Designing a nanobody against an Advenella serine/threonine-protein phosphatase

This site posed a problem of mixed chemistry: arginines and carboxylates lay close together among exposed aromatic rings, so a side chain that complemented one neighbor could repel the next. The target was a serine/threonine-protein phosphatase from Advenella, possibly a single domain of it, and the binder was a nanobody. All structures and effects described here came from prediction, and none was confirmed by experiment.

Target sequence: MAYVHTFDLNRVGRDFVVGDIHGHYTKLMHALDNVAFDAGQDRLFSVGDLVDRGTENEPVVNLIGTGWFFPVCGNHDDYAIRYHRIGRMDEDNYRRNGGSWFIETSTDKREKLVAQLERLPMAIEVATINGRIGIVHADVPCRHWNNLERYLTSKSGRQRVMWSRDRFERQDTTRVDGVDHVIVGHNCHPDIITLGNVHHIDTGGWLPDEHKGHFTLLEISKPGLL

Starting nanobody: DVQLQESGGGLVQAGGSLRLSCAASGSIGDFETMGWWRQAPGKEREFVARIFVFFPDELADSVKGRFTISIDSAENTLALQMNRLKPEDTAVYYCFAANDFLYWGQGTQVTVSS

Folding the sequences together gives this model.
Amino acid sequence: MAYVHTFDLNRVGRDFVVGDIHGHYTKLMHALDNVAFDAGQDRLFSVGDLVDRGTENEPVVNLIGTGWFFPVCGNHDDYAIRYHRIGRMDEDNYRRNGGSWFIETSTDKREKLVAQLERLPMAIEVATINGRIGIVHADVPCRHWNNLERYLTSKSGRQRVMWSRDRFERQDTTRVDGVDHVIVGHNCHPDIITLGNVHHIDTGGWLPDEHKGHFTLLEISKPGLL
Amino acid sequence: DVQLQESGGGLVQAGGSLRLSCAASGSIGDFETMGWWRQAPGKEREFVARIFVFFPDELADSVKGRFTISIDSAENTLALQMNRLKPEDTAVYYCFAANDFLYWGQGTQVTVSS
Repeated sequence: MAYVHTFDLNRVGRDFVVGDIHGHYTKLMHALDNVAFDAGQDRLFSVGDLVDRGTENEPVVNLIGTGWFFPVCGNHDDYAIRYHRIGRMDEDNYRRNGGSWFIETSTDKREKLVAQLERLPMAIEVATINGRIGIVHADVPCRHWNNLERYLTSKSGRQRVMWSRDRFERQDTTRVDGVDHVIVGHNCHPDIITLGNVHHIDTGGWLPDEHKGHFTLLEISKPGLL
Repeated sequence: DVQLQESGGGLVQAGGSLRLSCAASGSIGDFETMGWWRQAPGKEREFVARIFVFFPDELADSVKGRFTISIDSAENTLALQMNRLKPEDTAVYYCFAANDFLYWGQGTQVTVSS
């Protein structure tokens, strides 16, 4: 079992990475239509946070295993897993963070959804024309990307990959060695924020319309990332 | 929109104590984490302490055993109790809170004289 899933160069189509989705299936489909996404040749990677806040959570989760959609596990996906598997979770906090849809779903349906979410890797690595691209939800907890699989064997390492805000809080520009770029979500901002070789692409596509956020759909298979 | 306001800073002699407070304009229960960072003149911002909803509280090694972080839900405030203060603790202390967004207070000056 590997925590880091590796993808070879896509020789037939394009590769994209999308920011946090939060149950916005219809808006995601529109974003894919805008680039004429071809599920037969193109691949869509995701920084995680498939669920919570939005109203179309199950349709987004059901994209897992389609063969063209490859997300990592985000902290909101981890919320659902922890709520169902552990049961010792602050329910009021989870509701306030957009989890009511999951809490109010039947136990049978929660089991099916969590079984899908538990298939999500902690990290993805993609070979591209722009070099090796790493994808995690929040941050890389080690200096060198090649050490990441080892760090992820610990609960602390997995927690940091999904939940850490330290880089963003510090505005830490230290590079992650051993990888050309890392793409993350987790911290919502209207612009893409780059710190070292770490690119934060949660540009608020999941926000209510009055906030005017958008999905960043970053094409990583073309020259000149960003 | 969430606003954070620090209070309790000031001048204290080495070995003394201060208690910082951070008032939030919204419900403190809306956040996954709250905490304190500090910045001394000419240095980068440094983590001090934080409370997580789902994980054990975390303190920087430099303050463990001397500082205590807590939430007063009734007063909707975050607190940092700072004991046995050292000149090295001199900094502007910033309250932060986070969910999908990061929120920072304006900062409060703590000065520890030798």

Numbering ran sequentially along each chain rather than by an antibody scheme. Each mutant was built from, and compared with, the best design so far, called the reference. Substituted residues always belonged to the binder, and the partners they touched to the target.

1. The first mutant combined G29Q, F55E and F101R. Gly29 in CDR1 had hydrogen-bonded to Asn93 through its backbone, Phe55 in CDR2 had rested on Gln159 and Trp163, and Phe101 in CDR3 on Cys188, Trp206 and Leu207. Predicted binding was far weaker, and no reliable complex emerged. Placing charges against two largely nonpolar patches was a plausible cause.

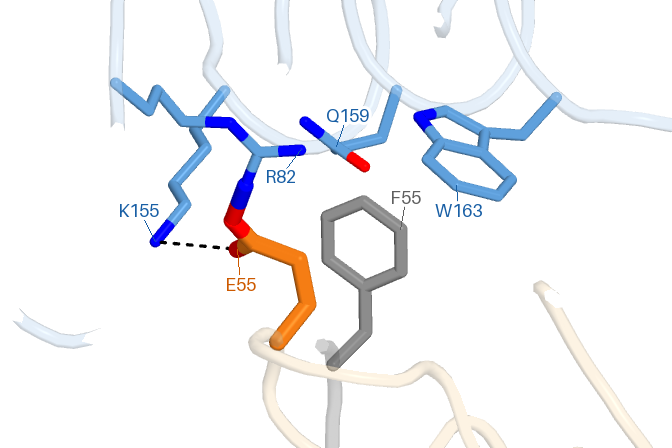
F55E near target Arg82, Gln159 and Trp163, with the old side chain gray, the new one orange and target residues blue. Here and below, any dashes link polar atoms that lie close in one sampled model; a bond that most other predictions lack is treated as absent in the text.

2. Next came E32D, M34T and D57P. Glu32 in CDR1 had touched Trp163, hydrogen-bonded to Asn75 and paired with Arg165; Met34 and Asp57 had no steady partners. The calculation favored this mutant, which became the reference. Asp32 gave up Asn75 but kept the other contacts, while Thr34 and Pro57 stayed unengaged. Binder Phe52 now met Trp163 and Ser164, and binder Glu58 formed a salt bridge with Arg160, suggesting that CDR2 had settled differently.

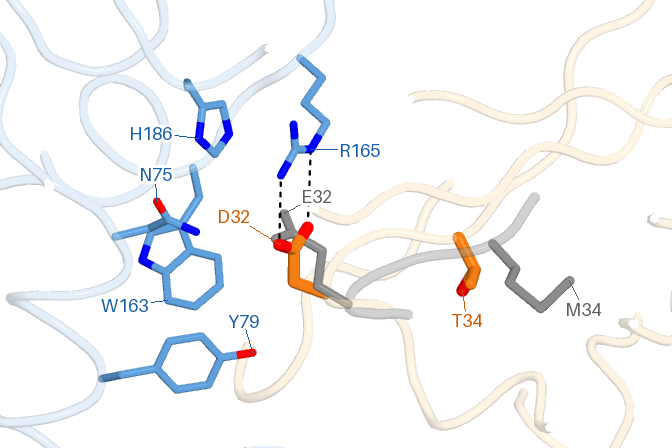
E32D and M34T, with target Asn75, Trp163 and Arg165.

3. F31Y, D100G and F101P were made together. Phe31 had bonded to Asn93 through its backbone, and Phe101 had covered Cys188 and Leu207. Asp100 had paired with Arg53, touched Trp206 and shared a backbone hydrogen bond with Cys188. This combination was heavily disfavored by the calculation and could not be placed with confidence. Flexible glycine beside rigid proline may have distorted CDR3.

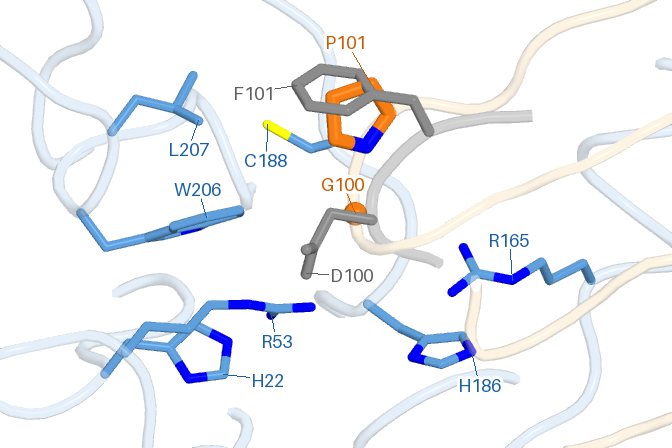
D100G and F101P, with target Arg53, Cys188, Trp206 and Leu207.

4. With D30K, F31P and F55R, the substitutions reached Asp30's salt bridge to Arg96, Phe31's backbone bond to Asn93, and Phe55's contacts with Arg82, Gln159 and Trp163. Predicted binding became much weaker, leaving no dependable pose. Both new cations probably faced target arginines, and proline has no amide hydrogen to donate.

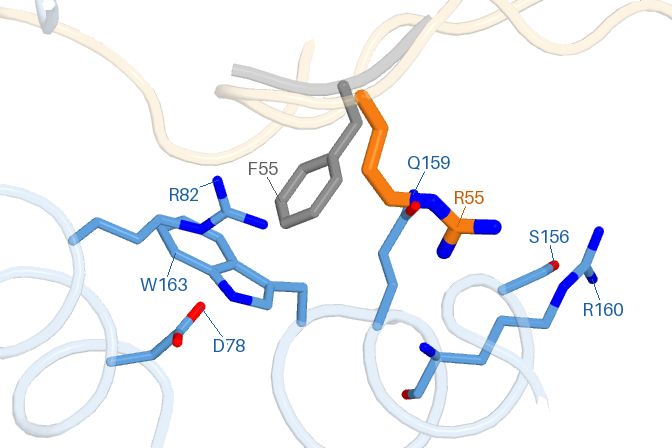
F55R laid onto the reference pose, near target Arg82, Gln159 and Trp163.

5. This mutant carried G29Q, F52R and F96S. Gly29 had offered Asn93 only its backbone, Phe52 had lain against Trp163 and Ser164, and framework-adjacent Phe96 of CDR3 against Glu169. Predicted binding was stronger, and all three were carried forward. Gln29 kept the backbone bond, added a hydrogen bond to Asp90 and touched Asp92, Asn93 and Arg96. Arg52 retained Trp163 and paired with Asp166, whereas Ser96 had no steady contact. The added polar contacts may have helped, although no substitution was isolated.

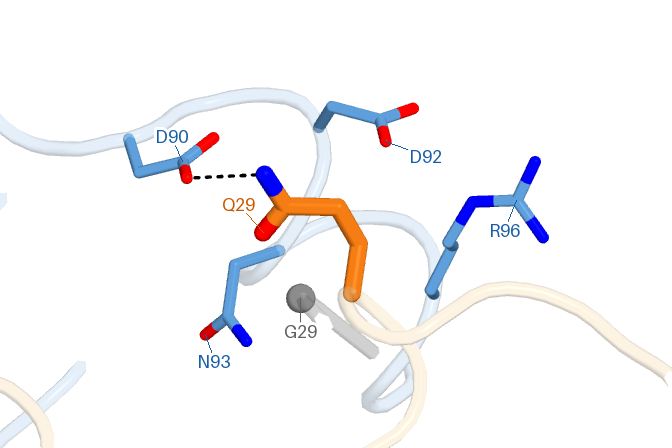
G29Q, with target Asp90, Asp92, Asn93 and Arg96.

6. D32E, R52Y and F55Y altered three residues that touched Trp163. Asp32 had also paired with Arg165, Arg52 with Asp166, and Phe55 had met Gln159. The calculation disfavored the mutant. Glu32 left Trp163, kept Arg165 and gained partners including Arg53, Asn75 and His76. Tyr52 packed without a salt bridge, Tyr55 hydrogen-bonded to Asp78, and binder Gln29 lost Asp90. The longer glutamate may have displaced CDR1; additional contacts had not meant a better fit.

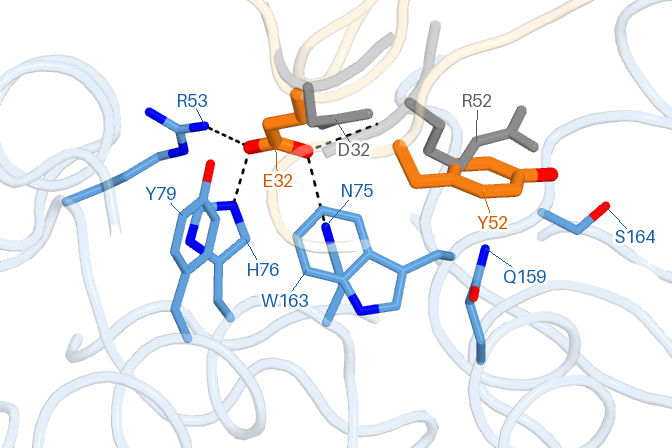
D32E and R52Y, with target Arg53, Asn75, His76 and Trp163.

7. S27R, A98L and F101E followed. Ser27 in CDR1 had touched Arg96, Ala98 in CDR3 had touched Arg165, and Phe101 had covered Cys188, Trp206 and Leu207. Far weaker binding was predicted, with no trustworthy arrangement of the chains. Repulsion at position 27, crowding at 98 and a carboxylate against nonpolar groups at 101 were all possible explanations.

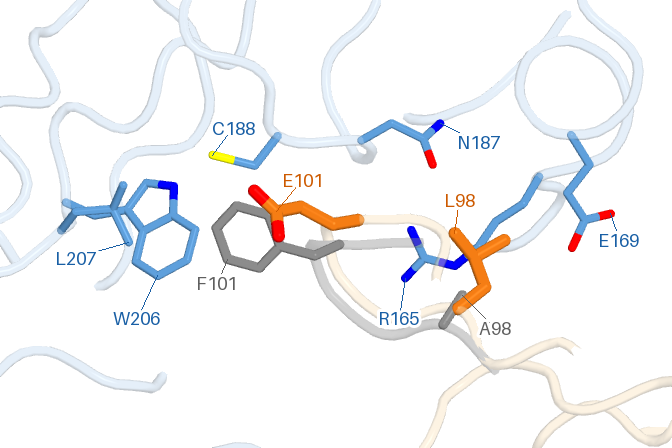
F101E and A98L laid onto the reference pose, near target Arg165, Cys188, Trp206 and Leu207.

8. D100S was made alone. Asp100 had engaged Arg53, Cys188 and Trp206, while lying near the like charges of Asp20, Asp49 and Asp202. The calculation strongly disfavored it. Ser100 kept Cys188 and Trp206 and exchanged the salt bridge for a hydrogen bond to Arg53; in CDR1, binder Ser27 and Gln29 lost some packing. These modest changes did not readily explain so large a drop.

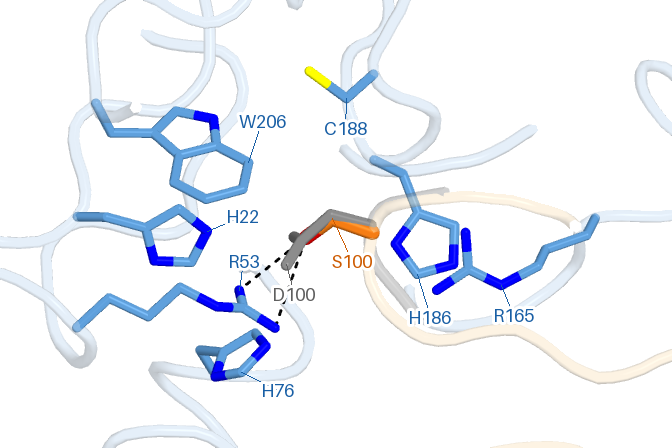
D100S, with target Arg53, Cys188 and Trp206.

9. F31L, D32Q and D100Y replaced Phe31, whose backbone had held Asn93, and the aspartates that had paired with Arg165 and Arg53. Predicted binding fell sharply, and the pose was unresolved. Two salt bridges were forfeited at once, and tyrosine may have been too bulky for the pocket around position 100.

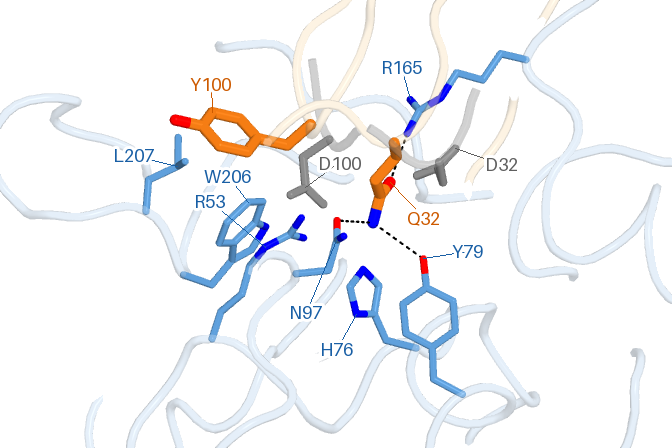
D100Y and D32Q, with target Arg53, Arg165 and Trp206.

10. R52T changed only the CDR2 arginine that had lain on Trp163 and paired with Asp166. Predicted binding was much stronger, making this the reference. Thr52 still touched Trp163, while binder Thr33 now packed against Arg165 and binder Arg50 against Asp166. A compact side chain apparently let its neighbors approach more closely, and it removed a positive charge from an arginine-rich region. Together these may have outweighed the lost salt bridge.

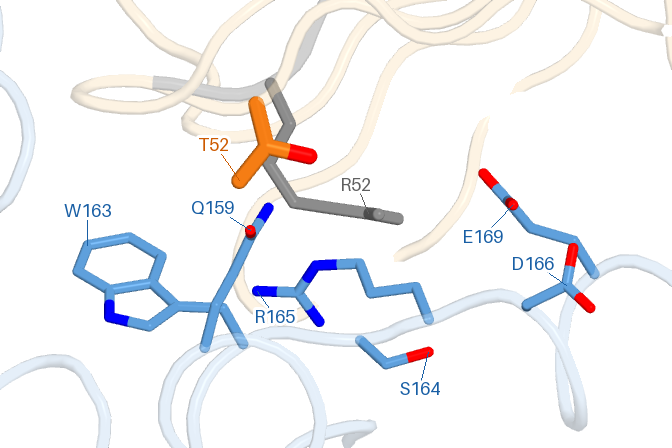
R52T, with target Trp163, Arg165 and Asp166.

11. The substitutions here were F31I, V53A and F54M. Phe31 had backbone-bonded to Asn93, binder Val53 and Phe54 had both rested on Tyr79 and Trp163, and Phe54 had also met Arg82. The mutant was strongly disfavored by the calculation. Ile31 only grazed Asn93 and Asn97, Ala53 lost Tyr79, and Met54 exchanged Trp163 for Met89. Binder Gln29 and Asp30 also lost their bonds to Asn93 and Arg96. Thinner packing on the aromatic rings and a loosened CDR1 probably both contributed.

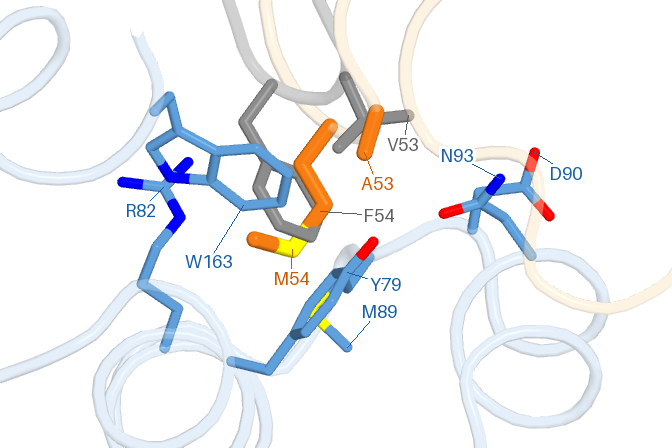
F54M and V53A, with target Tyr79, Arg82, Met89 and Trp163.

12. Q29S, D32E and V53I were combined. Gln29's backbone had bonded to Asn93, Asp32 had engaged Trp163 and Arg165, and Val53 had touched Tyr79 and Trp163. Weaker binding was predicted. All those contacts survived, with Glu32 adding Asn75, His76 and Tyr79, and Ile53 adding Asn93. However, binder Thr33 and Arg50 lost their recently gained packing, suggesting that the longer side chains interfered with close approach.

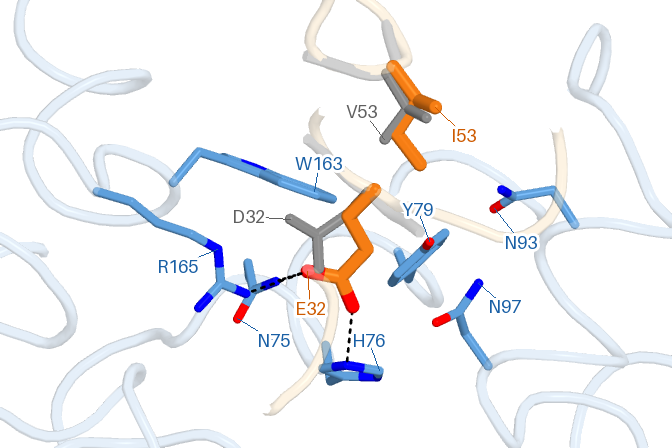
D32E and V53I, with target Asn75, His76, Tyr79 and Trp163.

13. Another mutant joined F31Y, D32T and L102I. Phe31 had bonded to Asn93, Asp32 had engaged Trp163 and Arg165, and Leu102 in CDR3 had touched Glu169. The calculation disfavored it by a wide margin. Tyr31 kept the backbone bond and Ile102 added Arg165 and Phe168, but Thr32, lying on Tyr79 and Trp163, could form no salt bridge. Binder Thr33 also left Arg165, so a weakened hold on that arginine was one likely cause.

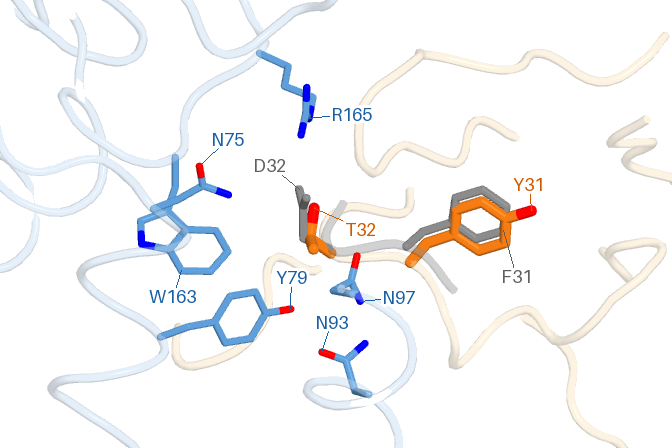
D32T and F31Y, with target Tyr79, Asn93, Trp163 and Arg165.

14. D100S was tested on the reference containing Thr52, where Asp100 still engaged Arg53, Cys188 and Trp206. Predicted binding was essentially unchanged, and the reference stood. Ser100 kept Cys188 and Trp206 but lost Arg53. The contrast with mutant 8 suggested that the cost of this substitution depended on the rest of the interface.

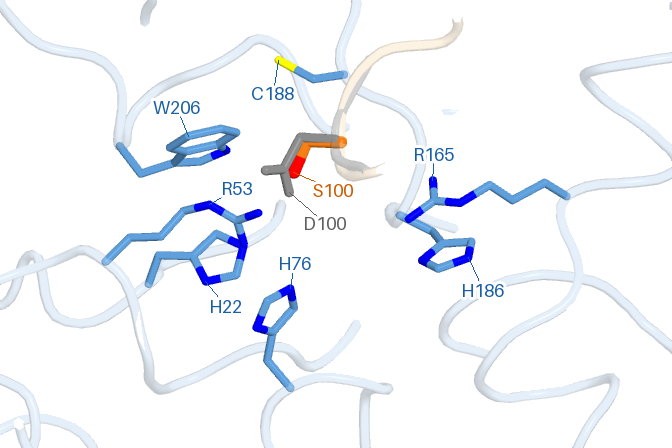
D100S, with target His22, Arg53, Cys188 and Trp206.

15. D100N put an amide in place of the same carboxylate, which had paired with Arg53 near three target aspartates. The calculation showed no real preference, so Asp100 stayed. Asn100 hydrogen-bonded to His22 and Arg53 and preserved the Cys188 and Trp206 contacts. Relief from repulsion may have balanced the missing salt bridge.

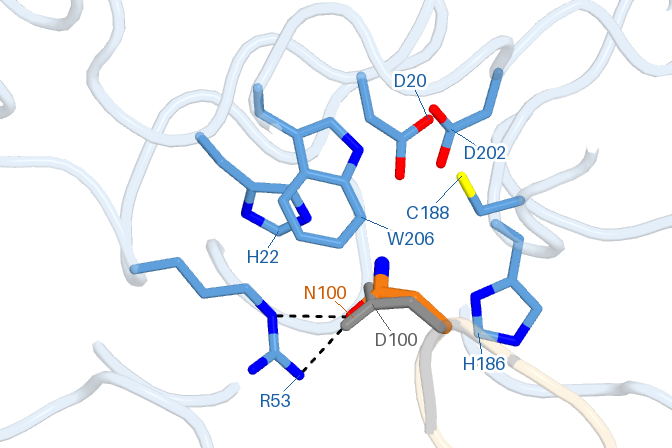
D100N, with target Asp20, His22, Arg53 and Asp202.

16. F101I replaced the ring that had covered Cys188 and Leu207. Predicted binding stayed about level, and the substitution was not adopted. Ile101 touched only Cys188, binder Thr33 hydrogen-bonded to Arg165, and the backbone of binder Asn99 switched from Arg165 to Arg53. An aliphatic side chain seemed sufficient here.

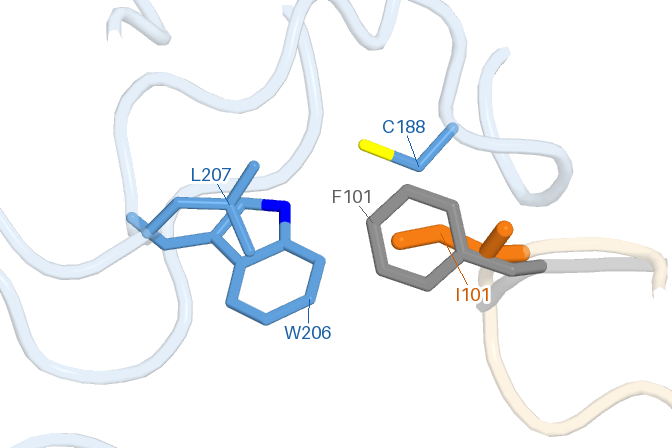
F101I, with target Cys188, Trp206 and Leu207.

The best design overall was mutant 10, which differed from the start by G29Q, E32D, M34T, F52T, D57P and F96S. Its interface was modelled with confidence, and its predicted binding was far stronger than that of the starting nanobody.

Final nanobody: DVQLQESGGGLVQAGGSLRLSCAASGSIQDFDTTGWWRQAPGKEREFVARITVFFPPELADSVKGRFTISIDSAENTLALQMNRLKPEDTAVYYCSAANDFLYWGQGTQVTVSS

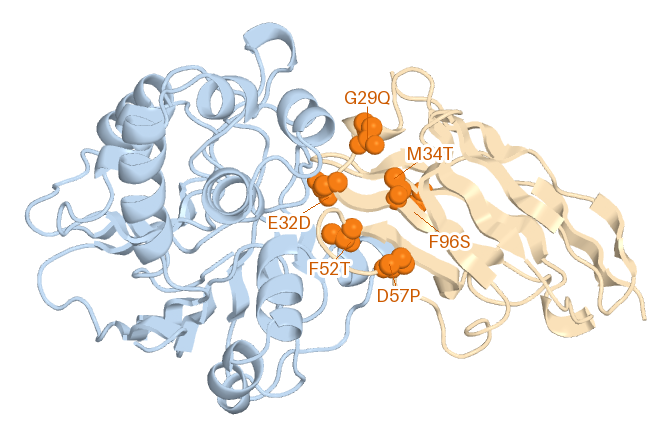
The whole final complex, with the target pale blue, the binder pale orange and side chains that differ from the start as orange spheres.

Overall, the predictions favored a binder that gathered around target Trp163, with compact threonine at position 52 and the nonpolar Val53, Phe54 and Phe55 extending over target Tyr79, Arg82 and Gln159. Around this core, binder Asp30, Asp32 and Glu58 answered target Arg96, Arg165 and Arg160, while binder Arg50 paired with Asp166 and Glu169. Backbone bonds from positions 29, 31, 99 and 100 helped position the loops. In the final background, position 100 accepted aspartate, asparagine or serine, and 101 accepted phenylalanine or isoleucine.

The calculation disfavored mutants that put a charge at 55 or 101, placed cations at 27 or 30, replaced Phe31, or lengthened or neutralized Asp32. Those warnings all came from combined substitutions, so they were less certain than the one isolated gain, which favored threonine over arginine at 52 even at the price of a salt bridge.